# Side-chain swaps in a minibinder against SETD9

The starting design was an 84-residue minibinder against human SET domain-containing protein 9 (SETD9), and it had no well-defined position on its target. All structures and changes in binding described here came from computational prediction, and none was measured at the bench.

Target sequence: MPGRLLRGLWQRWRRYKYRFVPWIALNLSHNPRTLRYVPEESKDKVISDEDVLGTLLKVFQALFLNDFNKQSEILSMLPESVKSKYQDLLAVEHQGVKLLENRHQQQSTFKPEEILYKTLGFSVAQATSSLISAGKGVFVTKGLVPKGAVVSMYPGTVYQKYEPIFFQSIGNPFIFRCLDGVLIDGNDKGISKVVYRSCNGRDRLGPLKMSDSTWLTSEIHNPLAVGQYVNNCSNDRAANVCYQEFDVPAVFPIELKQYLPNIAYSYDKQSPLRCVVLVALRDINQGEELFSNYYTIVS

Starting binder sequence: SKVRVTIEGSDKLKINEIIDRANEIAEELGGEVYIYIELSSDRFKVYIVVEGLSEEDAKRLAEEIRKIAEELGVKVEVKIKPEK

This is the structural model for those sequences.
């Protein structure tokens, strides 16, 4: 009798311990990859960083151009080298008083998920998971996802190995742990939401946002930024995506940073911004739910 | 008007309750919430800024935060400032 009671209390204490202790300090120094049960021959990088970058630039550029009439204020504050990339479109907008209806309506009427489909040949969206009691999941809503495609991004505030994540970790199942101990808090509610918005406000340059905050809302502007709702694989649900870490290069176009669903917690910019993409392990058909081959710590 | 809140202490649960409650009230009032958290040794210092409130709503938020902090025995400093 006492032994069973003491074991039950110890299990509850262990759970509460992780809720109230900075798990960065306890876990990163001793267990950098303990949560990965994927076979060793499974690679973390299915495609090159250049392919990831190229895909993100293609999608973000298409999103930017779709909303171009709202981007002119942003462009006016940027160096001529950036503005020169858009000279033809700026000229059309300036002359667009006479032709405004056709071009303006086309550019302003496309939804982000339509832009994703036109750009990559597929769309994804969150919806009720096919798993009973799993809540939300992510589905291919249109088109076919080819093997090796970037399908989604894991949004959230990025914490370096030494940075505290105390209050954010309380009851938070959306903390993603990178291989080197970098953490991404993908929770779109509570203190996690507020922290992300605070970092976004800190880094903003006038009307130019240095990260996307719309993944925290019901109307997201980057349709890839739903990765926190991708469920883990199981015996009955084989993985069809994997997570792949990507550091944003210094040359990333400043006008496109507004679509990055990640922002660093620290003001110190010595490290590149970490992003995590989800990459297709096989062709994924329309209507399929995404399942990942990575297990996250749930505190 | 802008409300600035500084919270200091070591009690994670009490500080978290103030943060959660401040966020809830600010959202109800239509304010934009910003937060930064510092940890030095075993003490937290939490900075909360709420922007976009009327003077009346800013006073209400400040009063509610002070009340909650007093009930919990947590040290807070609350200031109301005009927006720039």
């Amino acid at each position: 009798m006492p032994g069973r009671l003491l074991r039950g209390l110890w299990q509850r204490w262990r759970r509460y311990k992780y809720r109230f202790v900075p798990w960065i300090a306890l876990n990163l120094s001793h267990n950098p990859r303990t949560l990965r049960y994927v076979p060793e021959e499974s690679k973390d990088k299915v495609i090159s960083d250049e392919d990831v970058l190229g895909t993100l630039l293609k999608v973000f550029q298409a999103l930017f151009l779709n909303d171009f009439n709202k981007q002119s204020e942003i462009l006016s504050m940027l160096p001529e080298s950036v503005k020169s990339k858009y000279q033809d479109l700026l000229a059309v907008e300036h002359q667009g008083v006479k032709l405004l209806e056709n071009r303006h309506q086309q550019q302003s009427t496309f939804k982000p998920e339509e832009i994703l489909y036109k750009t990559l040949g597929f769309s994804v969206a969150q919806a009720t998971s096919s798993l009973i009691s799993a809540g939300k999941g992510v589905f291919v809503t249109k088109g076919l996802v080819p093997k090796g495609a970037v399908v989604s991004m894991y949004p959230g505030t990025v914490y370096q190995k030494y940075e505290p994540i105390f209050f954010q970790s309380i009851g938070n199942p959306f903390i993603f742990r990178c291989l080197d101990g970098v953490l991404i808090d993908g929770n779109d509610k509570g203190i996690s939401k507020v922290v992300y918005r605070s970092c976004n406000g800190r880094d903003r340059l006038g009307p130019l946002k240095m990260s996307d905050s719309t993944w925290l809302t019901s109307e997201i502007h980057n349709p890839l930024a739903v990765g926190q709702y991708v469920n883990n694989c199981s015996n009955d649900r084989a993985a069809n995506v994997c997570y792949q870490e990507f550091d944003v290069p210094a040359v990333f176009p400043i006008e496109l940073k507004q679509y990055l669903p990640n922002i660093a917690y620290s003001y110190d910019k010595q490290s590149p911004l970490r992003c995590v993409v989800l990459v297709a392990l096989r062709d994924i058909n329309q209507g399929e739910e995404l399942f990942s081959n990575y297990y996250t710590i749930v505190s | 008007s802008k409300v600035r809140v500084t919270i200091e202490g070591s009690d994670k649960l009490k500080i978290n309750e103030i943060i959660d409650r401040a966020n809830e009230i600010a959202e109800e009032l239509g304010g934009e919430v910003y937060i930064y958290i510092e940890l030095s040794s075993d003490r937290f210092k939490v900075y909360i800024v709420v922007e976009g409130l009327s003077e009346e709503d800013a006073k209400r938020l400040a009063e509610e935060i002070r009340k909650i902090a007093e009930e919990l025995g947590v040290k807070v400093e609350v200031k109301i400032k005009p927006e720039k």

Each mutant was built from, and compared with, the best design up to that point, called the parent. Swaps always refer to binder residues.

## 1. L13V

L13V, in the binder's first helix, was predicted to be tolerated, with no real gain or loss. The swap replaced leucine with a shorter, beta-branched hydrophobic side chain. Neither version could be placed reliably on the target, so there were no contacts to compare. The starting design remained the parent.

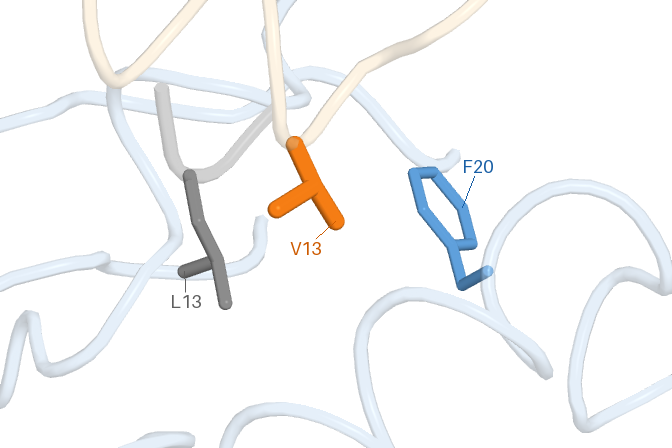
L13V beside target Phe20, with the old side chain in gray, the new one in orange and the target residue in blue. Only one of the repeated predictions is pictured each time, with dashes for its possible hydrogen bonds; the text goes by what most predictions agree on, which may be fewer bonds.

## 2. Y36N

In the second strand, Y36N was predicted to be damaging and was dropped. Asparagine is smaller than tyrosine and generally less suited to a beta strand, which may have mattered. With no dependable pose for either design, however, contacts could not explain the loss.

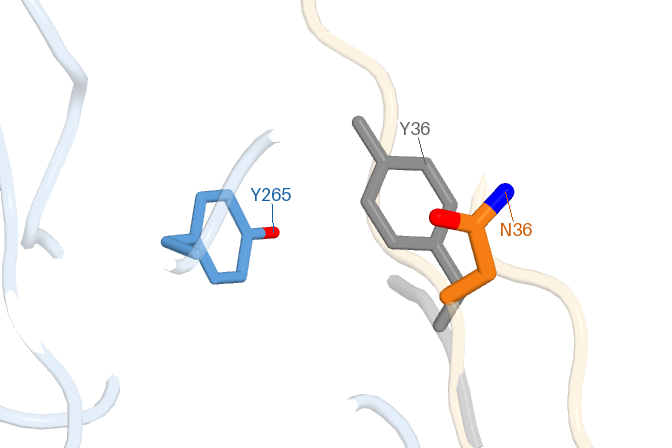
The Y36N swap near target Tyr265.

## 3. S41E

The loop swap S41E came out neutral in the prediction. Unlike its parent, this mutant had a defined pose, in which binder Glu41 lay against target Arg14 and formed a salt bridge with it. The charges were complementary, but the pairing brought no overall advantage, and the swap was not kept.

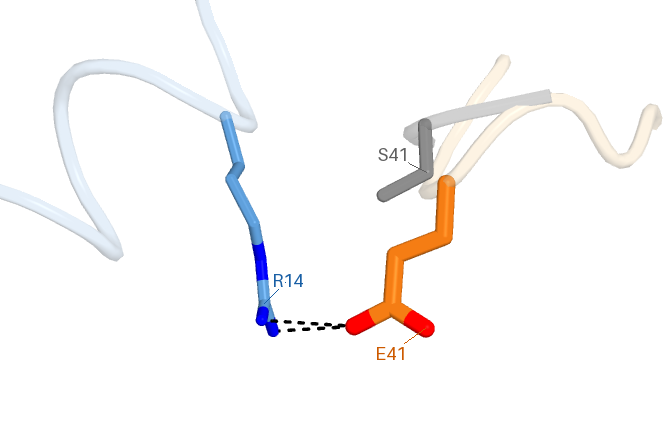
S41E and target Arg14, with the old binder superimposed on the new pose.

## 4. S41G

At the same loop position, S41G was predicted to be advantageous. The binder now had a defined pose, although Gly41 made no consistent contact with the target. The benefit was therefore probably indirect: glycine can adopt backbone angles that are difficult for other residues, and it may have let the loop turn more comfortably. This mutant became the parent.

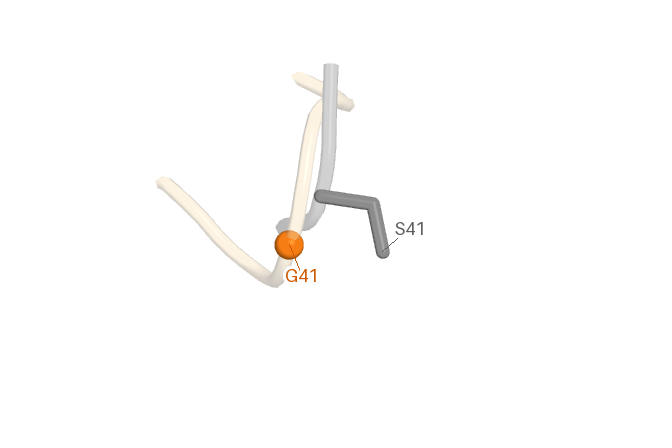
The S41G swap, with no target residue near enough to be shown.

## 5. K12Y, N16L and Y34L

Together, K12Y, N16L and Y34L were predicted to be severely damaging. In the parent's first helix, Lys12 rested on target Phe166, and Asn16 on target Phe167 and Ile170. In its second strand, Tyr34 touched target Ser198.

The mutant had no reliable pose. Three contacting residues had changed at once, so the loss could not be assigned to any one of them. The parent was retained.

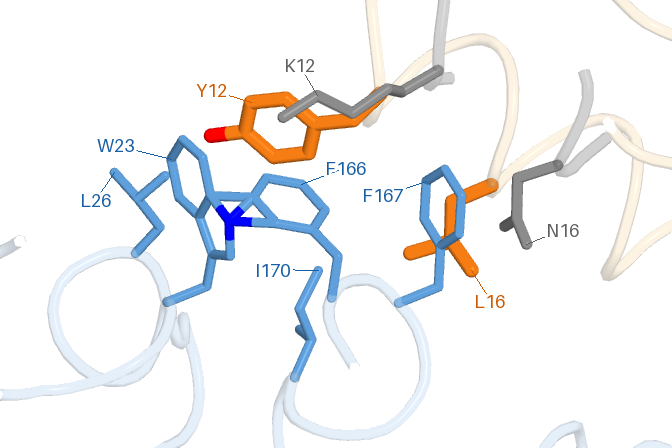
K12Y and N16L among target Trp23, Leu26, Phe166, Phe167 and Ile170.

## 6. K12L, L39K and F44Y

The combination of K12L, L39K and F44Y was also predicted to be highly damaging. Before the swaps, binder Lys12 contacted target Phe166, while Leu39, in the second strand, only grazed target Pro164. Phe44, in the third strand, lay against both target Phe166 and Phe167.

Afterward, the binder's position became uncertain. A new charge or hydroxyl near this hydrophobic patch could have been costly to bury, though neither was tested alone. None of the swaps was kept.

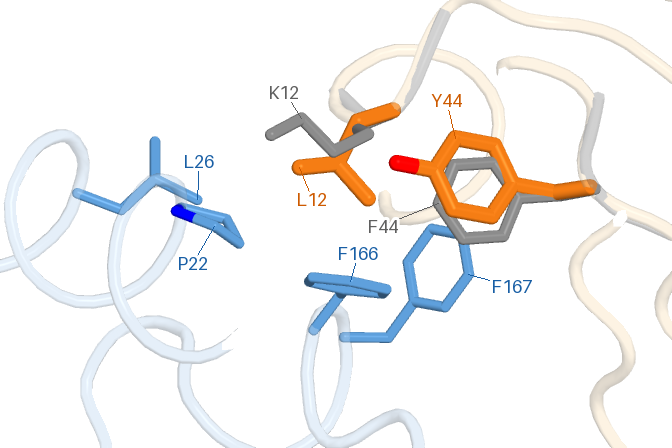
K12L and F44Y with target Pro22, Leu26, Phe166 and Phe167, the old binder overlaid on the new pose.

## 7. K12I and I15Y

Pairing K12I with I15Y in the first helix was strongly damaging in the prediction. The parent's Lys12 and Ile15 contacted target Phe166 and Phe167, respectively, whereas the mutant could not be placed with confidence. Tyrosine may have been too bulky for the space that Ile15 filled, but its effect could not be separated from that of K12I. The parent stayed unchanged.

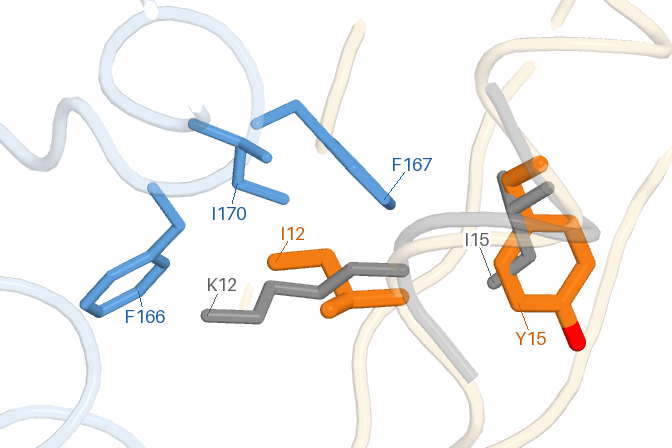
K12I and I15Y near target Phe166, Phe167 and Ile170, with the old binder aligned to the new pose.

## 8. K12P, N16R and F44W

The mutant carrying K12P, N16R and F44W was predicted to be advantageous. Binder Pro12 touched both target Phe166 and Phe167, where lysine had reached only Phe166. Binder Arg16 kept asparagine's contact with target Phe167 and added a hydrogen bond to its backbone, but did not pack against target Ile170. Binder Trp44 met the same two phenylalanines as before, now with a larger ring system. Elsewhere, binder Ile19 lost its contact with target Phe167.

Fuller coverage of the aromatic pair and the new hydrogen bond plausibly outweighed the losses, although no single swap could be credited. All three were carried forward alongside S41G.

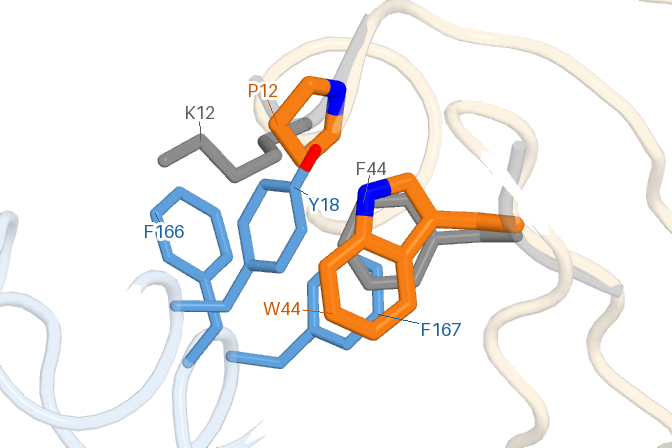
F44W and K12P beside target Tyr18, Phe166 and Phe167, with the old binder superimposed on the new pose.

## 9. P12M, R16N and W44F

Combining P12M with the reversions R16N and W44F was predicted to be very damaging. Binder Met12 kept contact with target Phe166 and Phe167 and also reached target Pro22 and Leu26. Binder Asn16 touched target Phe167 and Ile170 but lacked the backbone hydrogen bond, and binder Phe44 still met both phenylalanines. Binder Ile19 and Leu39 gained contacts with target Phe167 and Phe166, respectively.

Broader contact thus did not make a better design. Losing arginine's hydrogen bond or tryptophan's larger surface may have mattered more. The mutant was set aside.

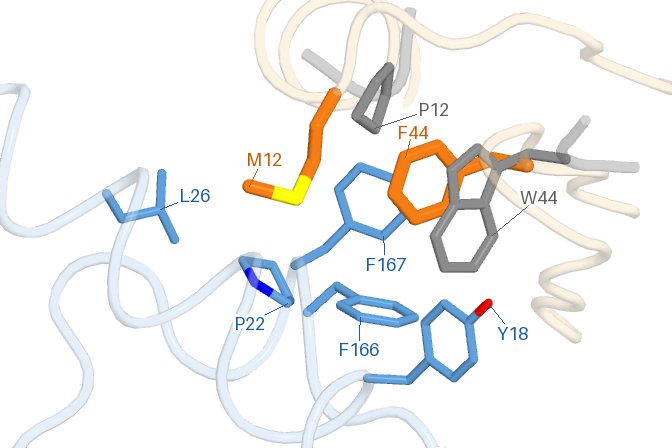
P12M and W44F with target Tyr18, Pro22, Leu26, Phe166 and Phe167.

## 10. R16N, Y34R and W44F

A heavily damaging effect was predicted for R16N, Y34R and W44F together. In the parent, Arg16 hydrogen-bonded to the backbone of target Phe167, Tyr34 leaned on target Ser198, and Trp44 covered target Phe166 and Phe167. The mutant had no trustworthy pose and was discarded.

It shared two reversions with the previous mutant, suggesting that binder Arg16, Trp44 or both were important. Y34R could also have contributed.

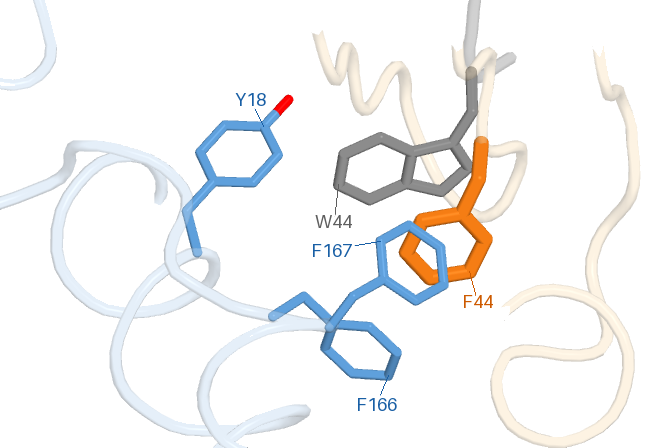
The W44F swap beside target Tyr18, Phe166 and Phe167.

## 11. N23I

Farther along the first helix, N23I was predicted to be highly advantageous. Binder Asn23 had only brushed target Gly190 and Val194, whereas Ile23 packed against Ile191 and Val194 on a target helix. Binder Arg16 also gained contact with target Ile170.

Here the gain belonged to a single swap. The likely reason was that a branched hydrocarbon suited this aliphatic surface much better than a polar amide, which is costly to remove from water without a hydrogen-bond partner. This mutant became the parent.

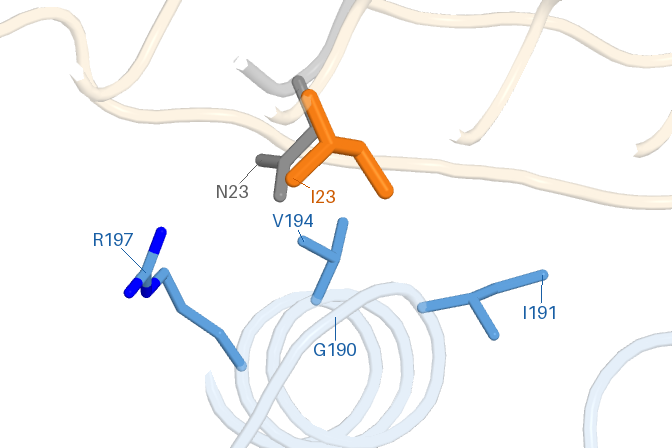
N23I among target Gly190, Ile191, Val194 and Arg197.

## 12. R16L, V33Y and I35F

R16L, V33Y and I35F were jointly predicted to be severely damaging. The parent's Arg16 hydrogen-bonded to the backbone of target Phe167 and Ile170, which a leucine side chain cannot do. In the second strand, binder Val33 touched target Val194, and binder Ile35 nestled against target Ile191, Val194 and Val195. These strand residues also made backbone hydrogen bonds to target Arg197 and Ser198, respectively.

The mutant lacked a defined pose and was not kept. The aromatic rings may have crowded the strand away from the target, though losing arginine was another plausible cause.

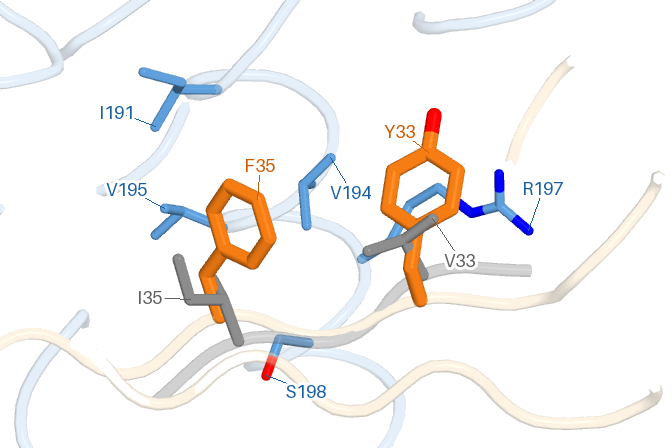
I35F and V33Y with target Ile191, Val194, Val195, Arg197 and Ser198.

## 13. P12M

On its own, P12M was predicted to be tolerated, leaving the design about level with its parent. Like proline, methionine contacted target Phe166 and Phe167, and it extended to target Tyr18 and Leu26. Binder Leu13, Tyr36 and Trp44 gained contacts with target Tyr18, Tyr265 and Pro164, respectively.

These additions gave no clear benefit, so Pro12 stayed. The result suggested that the damage in mutant 9 came from the two reversions, although that mutant had a different parent.

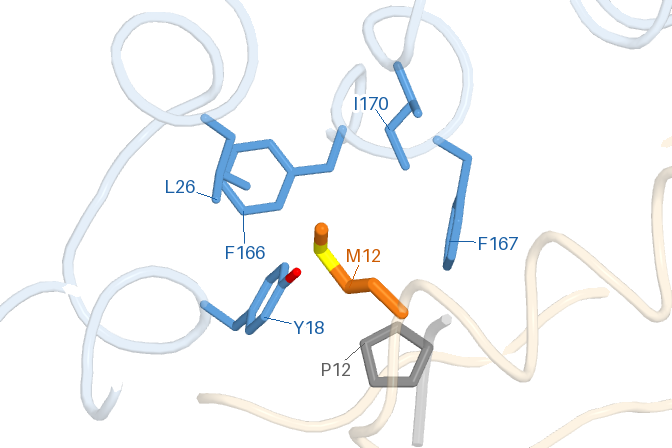
P12M near target Tyr18, Leu26, Phe166, Phe167 and Ile170.

## 14. I23Y, E27Q and D42F

The set I23Y, E27Q and D42F was predicted to be strongly damaging. In the binder's first helix, Tyr23 touched target Val194 but no longer Ile191, and Gln27 lost glutamate's salt bridge to target Lys193. The binder's loop residue Asp42 had skimmed target Arg14, Lys17 and Tyr18, while Phe42 found no lasting partner. Binder Arg16 also lost its hydrogen bond to the backbone of target Ile170.

Binder Leu13 and Tyr36 gained contacts with target Leu26 and Tyr265, respectively, and binder Glu32 formed a salt bridge with target Arg197. Poorer hydrophobic fit and the removal of negative charges near basic target residues may have outweighed these gains. The parent was kept.

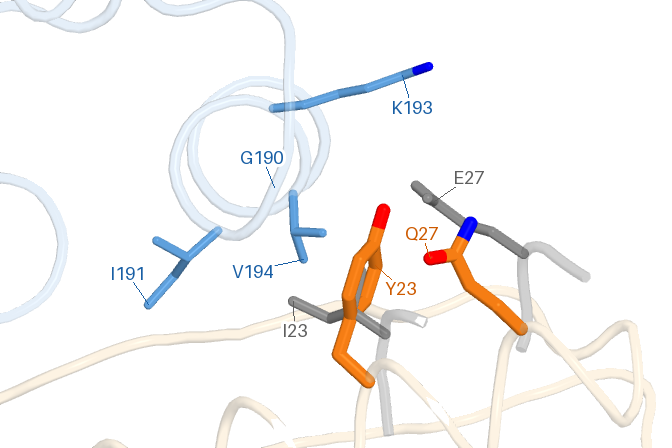
I23Y and E27Q beside target Gly190, Ile191, Lys193 and Val194.

## What SETD9 wants from a binder

The best design was mutant 11, which carried K12P, N16R, N23I, S41G and F44W. It was predicted to be far better than the start and had a confidently modelled interface.

Final binder sequence: SKVRVTIEGSDPLKIREIIDRAIEIAEELGGEVYIYIELSGDRWKVYIVVEGLSEEDAKRLAEEIRKIAEELGVKVEVKIKPEK

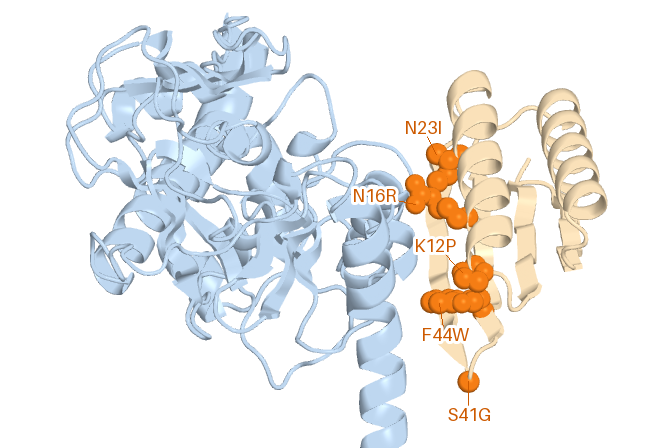
The whole final complex, with the target in pale blue, the binder in pale orange and side chains that differ from the start as orange spheres.

The predictions favored covering two hydrophobic patches. At target Phe166 and Phe167, binder Pro12, Ile15, Ile37 and Trp44 supplied nonpolar surface, with the tryptophan also reaching target Tyr18. Methionine served about as well at position 12. Position 16 appeared to suit a long hydrogen-bond donor, arginine, which reached the target backbone at Phe167 and Ile170.

At target Ile191, Val194 and Val195, the favored side chains were branched and aliphatic: binder Ile19, Ile23, Val33 and Ile35, with the clearest evidence for Ile23. Around them, binder Glu27 paired with target Lys193, while binder Tyr34 and the neighboring strand backbone engaged target Arg197 and Ser198. Glycine was preferred at loop position 41 despite making no steady contact.

The predictions disfavored asparagine at binder positions 23 and 36. They also disfavored combinations that put aromatic rings at positions 15, 23, 33 or 35, or that removed Arg16, Glu27, Tyr34 or Trp44, although those swaps were never tested singly. Overall, they favored side chains matched in size and chemistry to each patch over simply touching more of the target.